Designing a minibinder against a DUF2188 domain-containing protein

The target is a DUF2188 domain-containing protein from Bradyrhizobium sediminis.

Target sequence: MSIRRDTWYVAFRHPNGLPEAYARASRTFATELEAKQFAAERLVDGCDDVTAGTLNPHQPKRIIGSSQLPRWLGIDK

Starting binder sequence: SKKEERRLRKMDKYMNIIRRLLRKLKIKLASDVVDLIVVTAANVIMEYEGNLRERMLSAIKNDVKDEGYNVSESLIEKIVNAIMDYLNQ

Predicted structure:
Amino acid sequence: MSIRRDTWYVAFRHPNGLPEAYARASRTFATELEAKQFAAERLVDGCDDVTAGTLNPHQPKRIIGSSQLPRWLGIDK
Amino acid sequence: SKKEERRLRKMDKYMNIIRRLLRKLKIKLASDVVDLIVVTAANVIMEYEGNLRERMLSAIKNDVKDEGYNVSESLIEKIVNAIMDYLNQ
């Protein structure tokens, strides 16, 4: 539908933040690869509830829940 | 590009603002539902210059329905009203 490639987001929560940092945060990326790299880095940093998905209104949407994240990253056995 | 990067960072700012608003409203929704609402609302703000209240209401209602989430229309209106209050200050 759109000429634009899917934009991705990664949502996460820092484990030891101040009340504002305790809140969930998001960051966007132009590609799936960049989102995967960021999500993997957040896992290494000890963030929890890390999720990802597409944010463009194009169908179908992809939503990667935290339980599905290892499979999406290719680190699931 | 510089322009695409600036757009992505502006998107990040709106998403984080919306999350703060939802926290202040003490919204009790699962994190995946919140993620969808935040993304959908931020996208409308970035894509359009007019009729933002109506566009956000419609987009959020459609997106939550398409994903099979149960979110009341009154809660969606409360969320959109809070976002509009922020944008109009």

Every structure described here, and every gain, loss or lack of change in binding, is a computational estimate and not a measurement.

1. Would swapping M11R and R20H together, both in the binder's first helix, hurt its grip on the target? Yes, binding is predicted to weaken. M11 rests against the target's L55, whereas arginine only grazes L55 and T7. R20 forms a salt bridge with the target's E20, and histidine finds no lasting partner. Either loss could be responsible. The starting design remains the parent sequence, the best so far and the base for the next candidate.

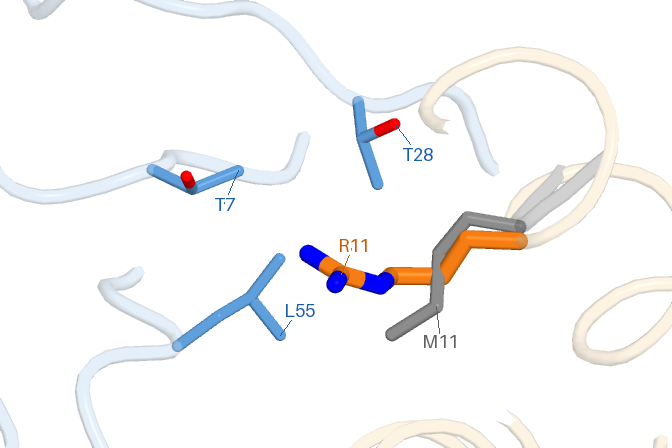
The M11R swap near the target's T7, T28 and L55, with the old side chain in gray, the new one in orange and target residues in blue. These views use one predicted model apiece and draw its polar contacts as dashes; the text counts only contacts that most of the models share.

2. How is binding affected by S31N in the second helix and E67D in the third? Negatively, by prediction. Asparagine keeps serine's contact with the target's R24 and its hydrogen bond to D49. Aspartate, one carbon shorter than glutamate, only skims the target's I63, against which E67 lies. The binder's R23 also leaves the target's A23. Shorter reach is a plausible cause, though the swaps are not separated, and neither is kept.

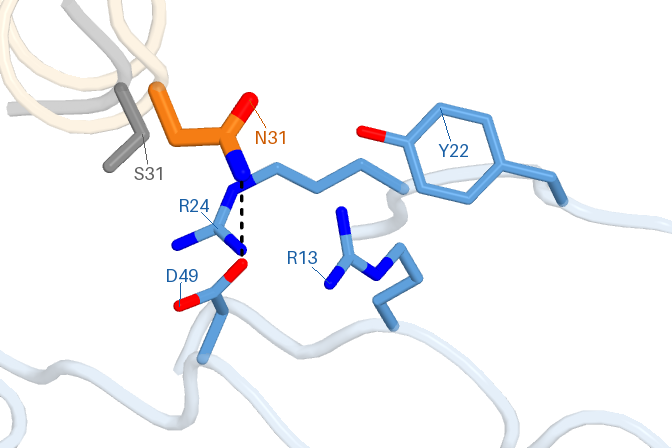
The S31N swap with the target's R13, Y22, R24 and D49.

3. Should we expect N81D, in the fourth helix, to boost binding? No, expect essentially no change. Neither asparagine nor aspartate makes sustained contact with the target, so the added charge has no evident partner there. The binder's R23 again loses the target's A23, which suggests that this contact matters little. The parent sequence stands.

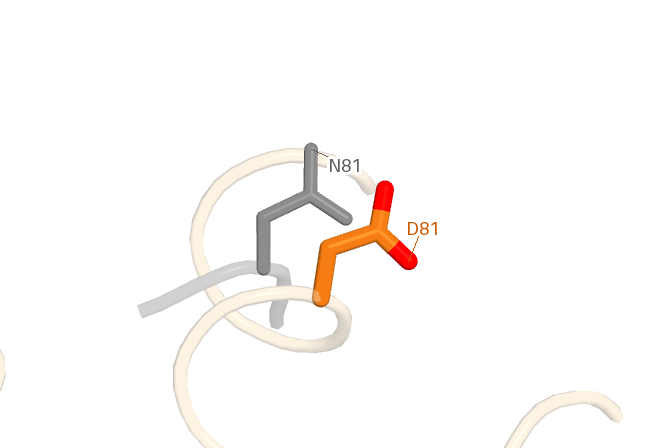
The N81D swap, with no target residue near enough to be drawn.

4. Suppose L8I in the first helix and V39L in the second were present. Would this be a poorer binder? Yes, a far poorer one, as modelled. L8 lies against the target's F29 and A30, with its backbone hydrogen-bonded to T28, while V39 sits against the target's Y9 and L55. The candidate cannot be placed reliably on the target, so its contacts are unknown. Both swaps preserve hydrophobicity, which suggests that shape matters at one or both sites. Both are dropped.

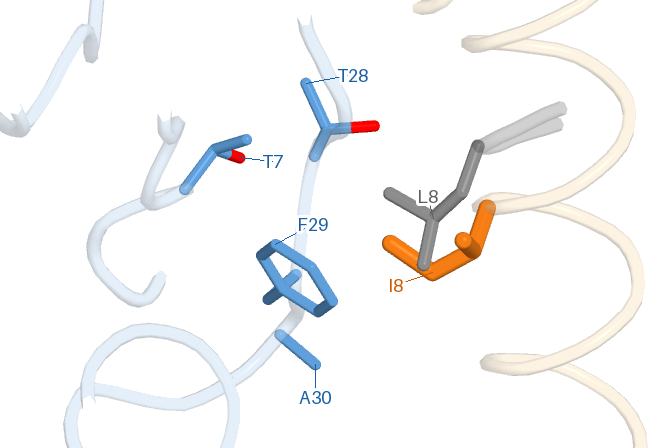
The L8I swap with the target's T7, T28, F29 and A30.

5. Would L8R on its own loosen the binder's hold? Yes, the prediction is weaker binding. Arginine still reaches the target's F29 and A30, probably through the hydrocarbon part of its side chain, but the backbone hydrogen bond to T28 disappears. A long, charged residue seems to sit less well than leucine on this nonpolar patch. L8 stays.

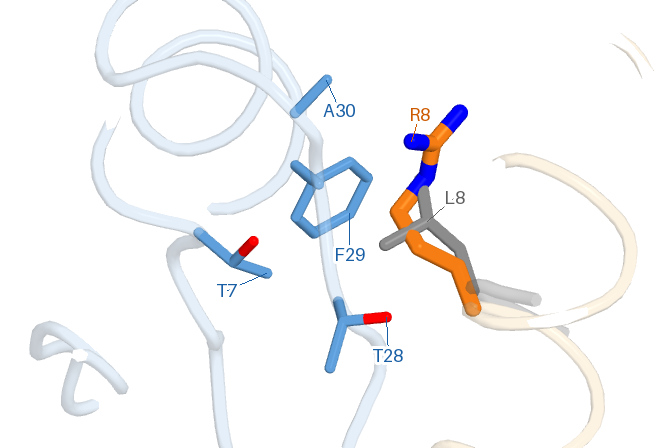
The L8R swap with the target's T7, T28, F29 and A30.

6. What does L8Y do to binding? It lowers the predicted strength. Tyrosine spreads across the target's T7, T28, F29 and A30, yet it too gives up the backbone hydrogen bond to T28. Along the same helix, N16 loses its hydrogen bond to the backbone of the target's S26, and R23 leaves A23. The bulky ring may nudge the helix out of place, so that touching more of the target brings no benefit. The swap is discarded.

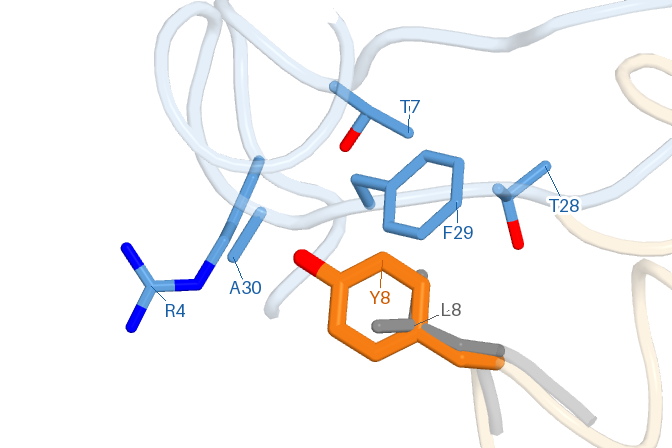
The L8Y swap with the target's R4, T7, T28, F29 and A30.

7. Should we expect a boost from L8Q combined with S31T? No, expect a steep decline. No dependable bound arrangement emerges. Glutamine puts a polar amide where leucine meets the target's F29 and A30, and threonine adds a branch where serine hydrogen-bonds to the target's D49. The earlier single swaps make position 8 a suspect, but S31T may share the blame. The parent sequence is unchanged.

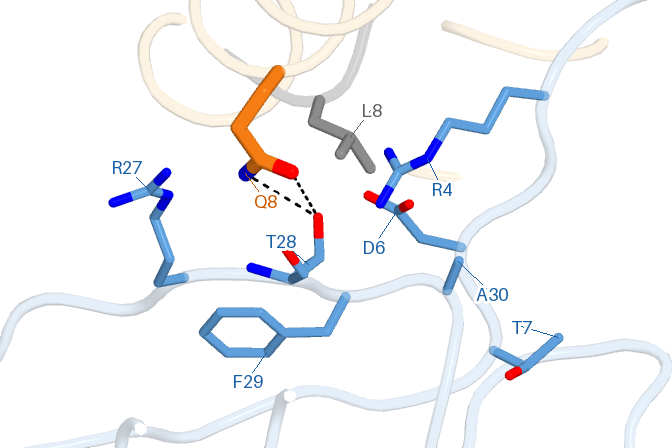
The L8Q swap among target residues including T7, R27, T28, F29 and A30.

8. Suppose the first helix carried R20E. Would binding suffer? No, it is computed to be about as good as before. Reversing the charge removes the salt bridge to the target's E20, and the new glutamate only brushes the target's Y22. The binder's R23 also slips off A23. The salt bridge thus appears dispensable, which hints that M11R was the costlier swap in the first candidate. With nothing gained, R20 stays.

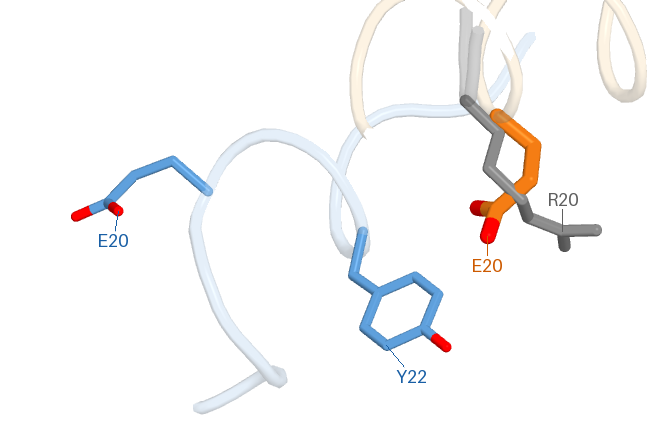
The R20E swap with the target's E20 and Y22.

9. Would N43Y, in the second helix, hurt the binder's grip? No, it is predicted to improve it. Asparagine hardly reaches the target's L55 and P57, while tyrosine settles against both, along with I3 and N56. One helical turn away, the binder's E47 now meets the target's S2 and I3 and hydrogen-bonds to the backbone of I3. The ring probably fills a gap between the target's N-terminus and the loop containing L55, where leucine, isoleucine and proline offer a nonpolar surface. N43Y joins the parent sequence.

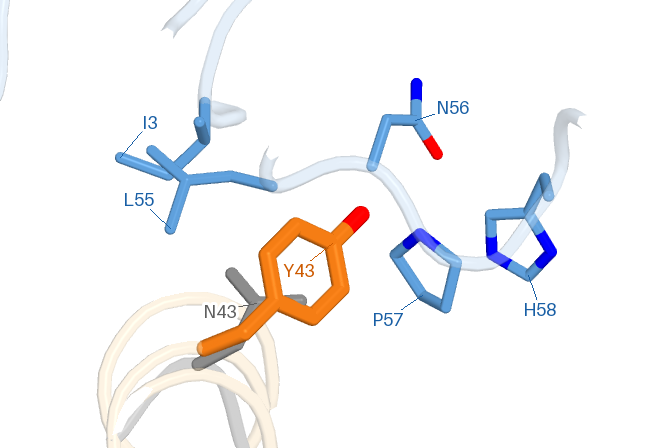
The N43Y swap with the target's I3, L55, N56, P57 and H58.

10. How does binding respond to I27V, in the loop after the binder's first helix? Hardly at all, in the calculation. Neither isoleucine nor the smaller valine stays in contact with the target, so trimming one carbon leaves the interface much as it is. The swap is not carried forward.

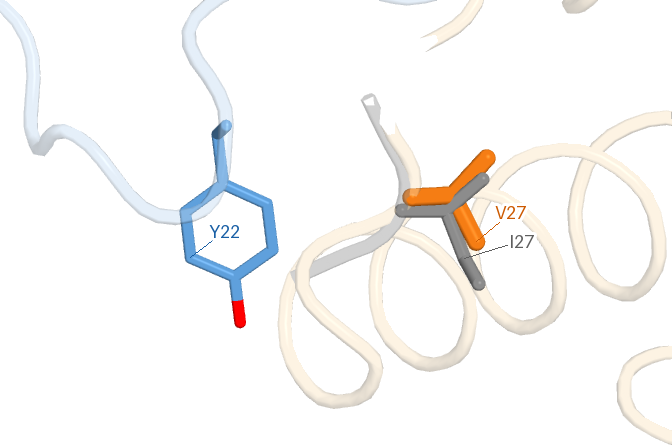
The I27V swap near the target's Y22.

11. Is R7H, in the first helix, likely to strengthen binding? No, expect little change. In the parent sequence R7 lies against the target's M1 and I3. Histidine does the same and adds a hydrogen bond to the backbone of M1. The binder's E5 also gains a salt bridge to the target's R27, and M11 reaches the target's I3 and T28. These additions do not explain the level outcome, and R7 is retained.

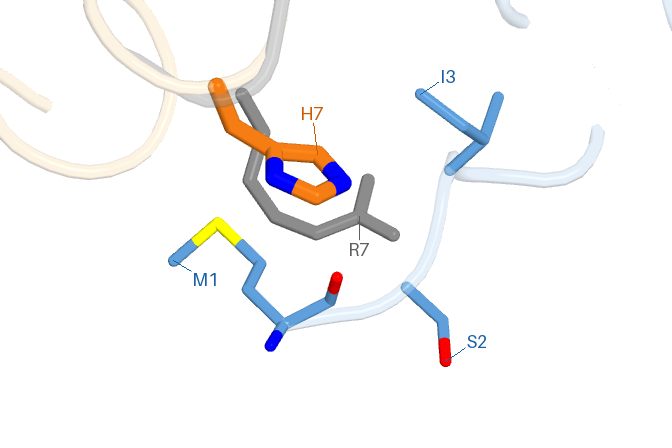
The R7H swap with the target's M1, S2 and I3.

12. Suppose we have E4M in the first helix and L29N in the following loop. Would the binder be poorer? No, better, according to the prediction. E4 forms a salt bridge with the target's R4, and methionine exchanges this for contact with the target's M1. The binder's M11 gains the target's I3 and T28, perhaps consolidating a hydrophobic cluster at the target's N-terminus. Position 29 has no lasting target contact before or after, but it could act through the binder's fold, so the credit belongs to the pair. Both swaps enter the parent sequence.

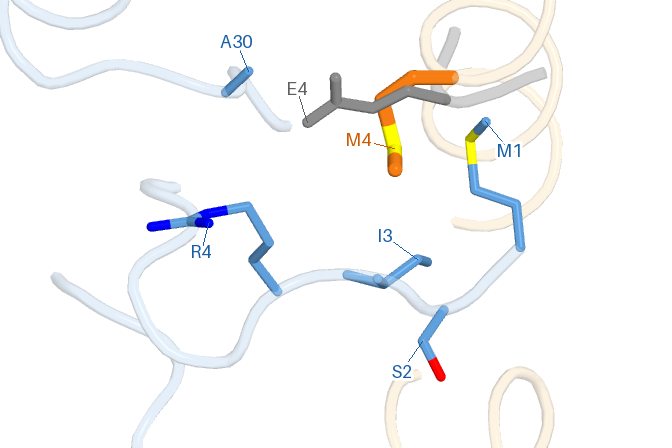
The E4M swap with the target's M1, S2, I3, R4 and A30.

13. Would D12P and R19Y, both in the first helix, weaken the binder's hold? Yes, the predicted loss is large. D12 hydrogen-bonds to the target's T28, including its backbone, whereas proline merely touches R27 and T28 and tends to distort a helix. Tyrosine keeps R19's contact with the target's R24 and A25 but loses the hydrogen bond to S26. The binder shifts, K3 and M4 leave the target's M1, and R7 loses its hydrogen bond there. New contacts from L8 to the target's T7 and from E67 to K61 do not compensate. Proline is a likely culprit, though it is not tested alone, and neither swap survives.

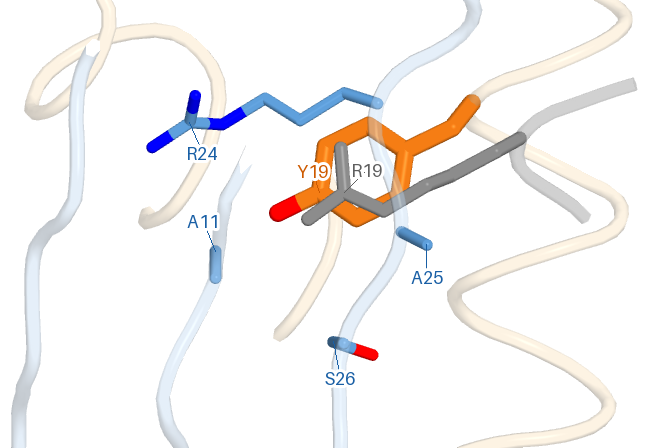
The R19Y swap with the target's A11, R24, A25 and S26.

14. How is binding affected by R19H alone? Positively, by prediction. R19 holds a positive charge close to the target's R24. Histidine, smaller and mostly neutral, keeps the contacts with R24 and A25 and, unlike tyrosine in the previous candidate, the hydrogen bond to S26. The binder's N16, D35 and L36 now reach the target's A25, A11 and I63, respectively, although S31 eases away from R24. Removing the repulsion while preserving the hydrogen bond probably lets the binder seat more closely. R19H is adopted.

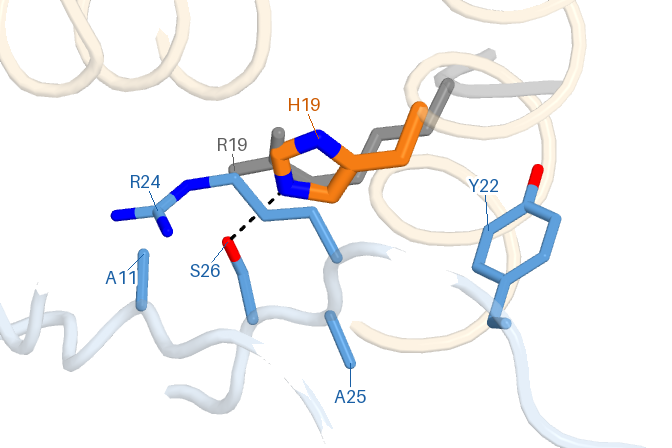
The R19H swap with the target's A11, Y22, R24, A25 and S26.

15. Should we expect a gain from H19R together with E67Q? No, expect a decline. Arginine brings positive charge back beside the target's R24, this time without the hydrogen bond to S26. S31 regains R24, but the contacts just acquired by N16, D35 and L36 vanish. Glutamine at 67 lies against the target's I63 just as glutamate does. This near mirror image of the previous result points to position 19, although E67Q may contribute. The parent sequence keeps H19 and E67.

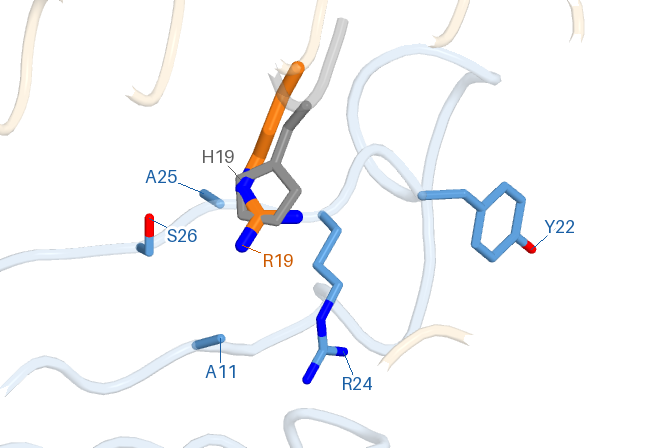
The H19R swap with the target's A11, Y22, R24, A25 and S26.

16. Suppose M4L and S31A were introduced. Would they make a poorer binder? No, predicted binding is about the same. Leucine trades methionine's contacts with the target's M1 and I3 for T7 and A30. Alanine rests against the target's D49, which serine by now only grazes. The binder's L8 gains contact with T28, while M11 loses the target's I3, and V39 and Y43 lose L55. Gains and losses may cancel, and neither swap is taken up.

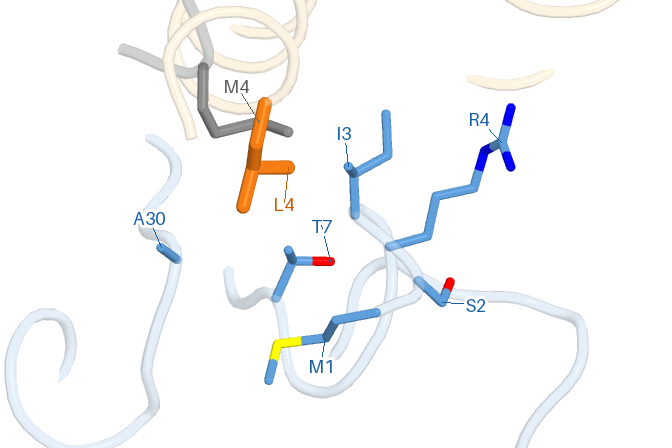
The M4L swap with the target's M1, S2, I3, R4, T7 and A30.

17. Would R7K, with Y69W in the loop after the third helix, hurt the binder's grip? No, binding is expected to hold steady. Lysine preserves arginine's hydrogen bond to the backbone of the target's M1 and its contact with I3, though it no longer lies against M1. Tryptophan meets the target's I63 as tyrosine does. The binder's D32 and L36 pick up the target's T51 and Y9, without evident benefit. Both replacements seem to do much the same job as the originals, and the parent sequence stands.

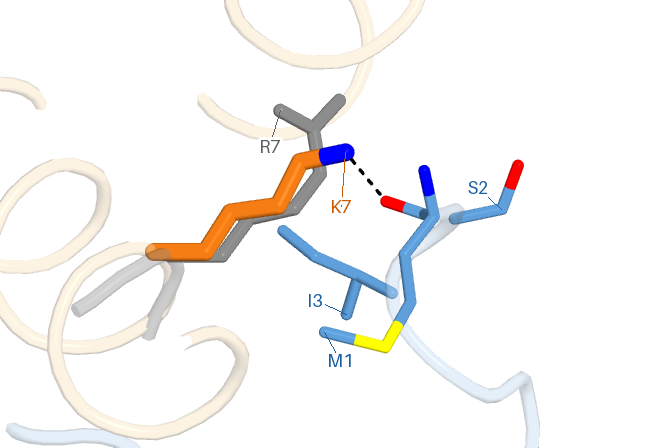
The R7K swap with the target's M1, S2 and I3.

The best design overall is candidate 14, which carries E4M, R19H, L29N and N43Y. It is predicted to bind far better than the starting design, with a confidently modelled interface.

Final binder sequence: SKKMERRLRKMDKYMNIIHRLLRKLKIKNASDVVDLIVVTAAYVIMEYEGNLRERMLSAIKNDVKDEGYNVSESLIEKIVNAIMDYLNQ

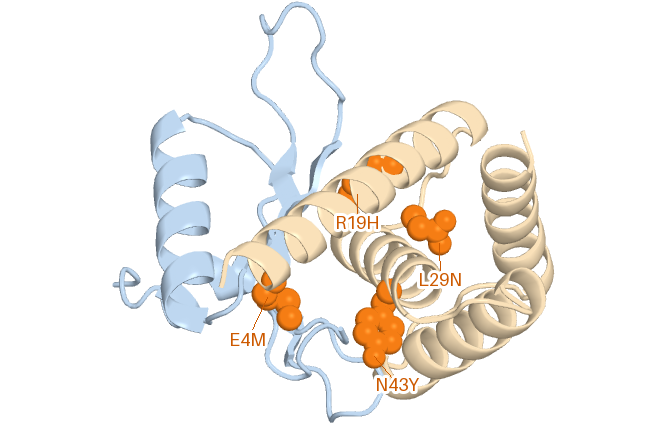
The final complex, with the target in pale blue, the binder in pale orange and the side chains that differ from the start as orange spheres.

So what does this target want from a binder? The predictions favor a first helix laid along the target's strand from R24 to F29, secured by hydrogen bonds from D12 and the backbone of L8 to T28, and from N16 and H19 to S26. Leucine suits position 8, against the target's F29 and A30, better than arginine or tyrosine. Position 19 does best with a compact, largely neutral side chain that can still hydrogen-bond.

They also favor nonpolar cover for the target's M1, I3 and L55, supplied by the binder's M4, M11, V39, M46 and an aromatic ring at 43, with R7 and E47 hydrogen-bonding to the target's N-terminal backbone. The acidic D35 pairs with the target's R24, while L36, E67 and Y69 cover I63, although several of these residues were never varied. Binder positions 7, 20, 27 and 81 tolerate the swaps tried.

The predictions argue against replacing L8 or putting positive charge at position 19, beside the target's R24. Less firmly, because these swaps came in pairs, they discourage charge at 11, proline at 12, a larger residue at 39 and a shorter one at 67.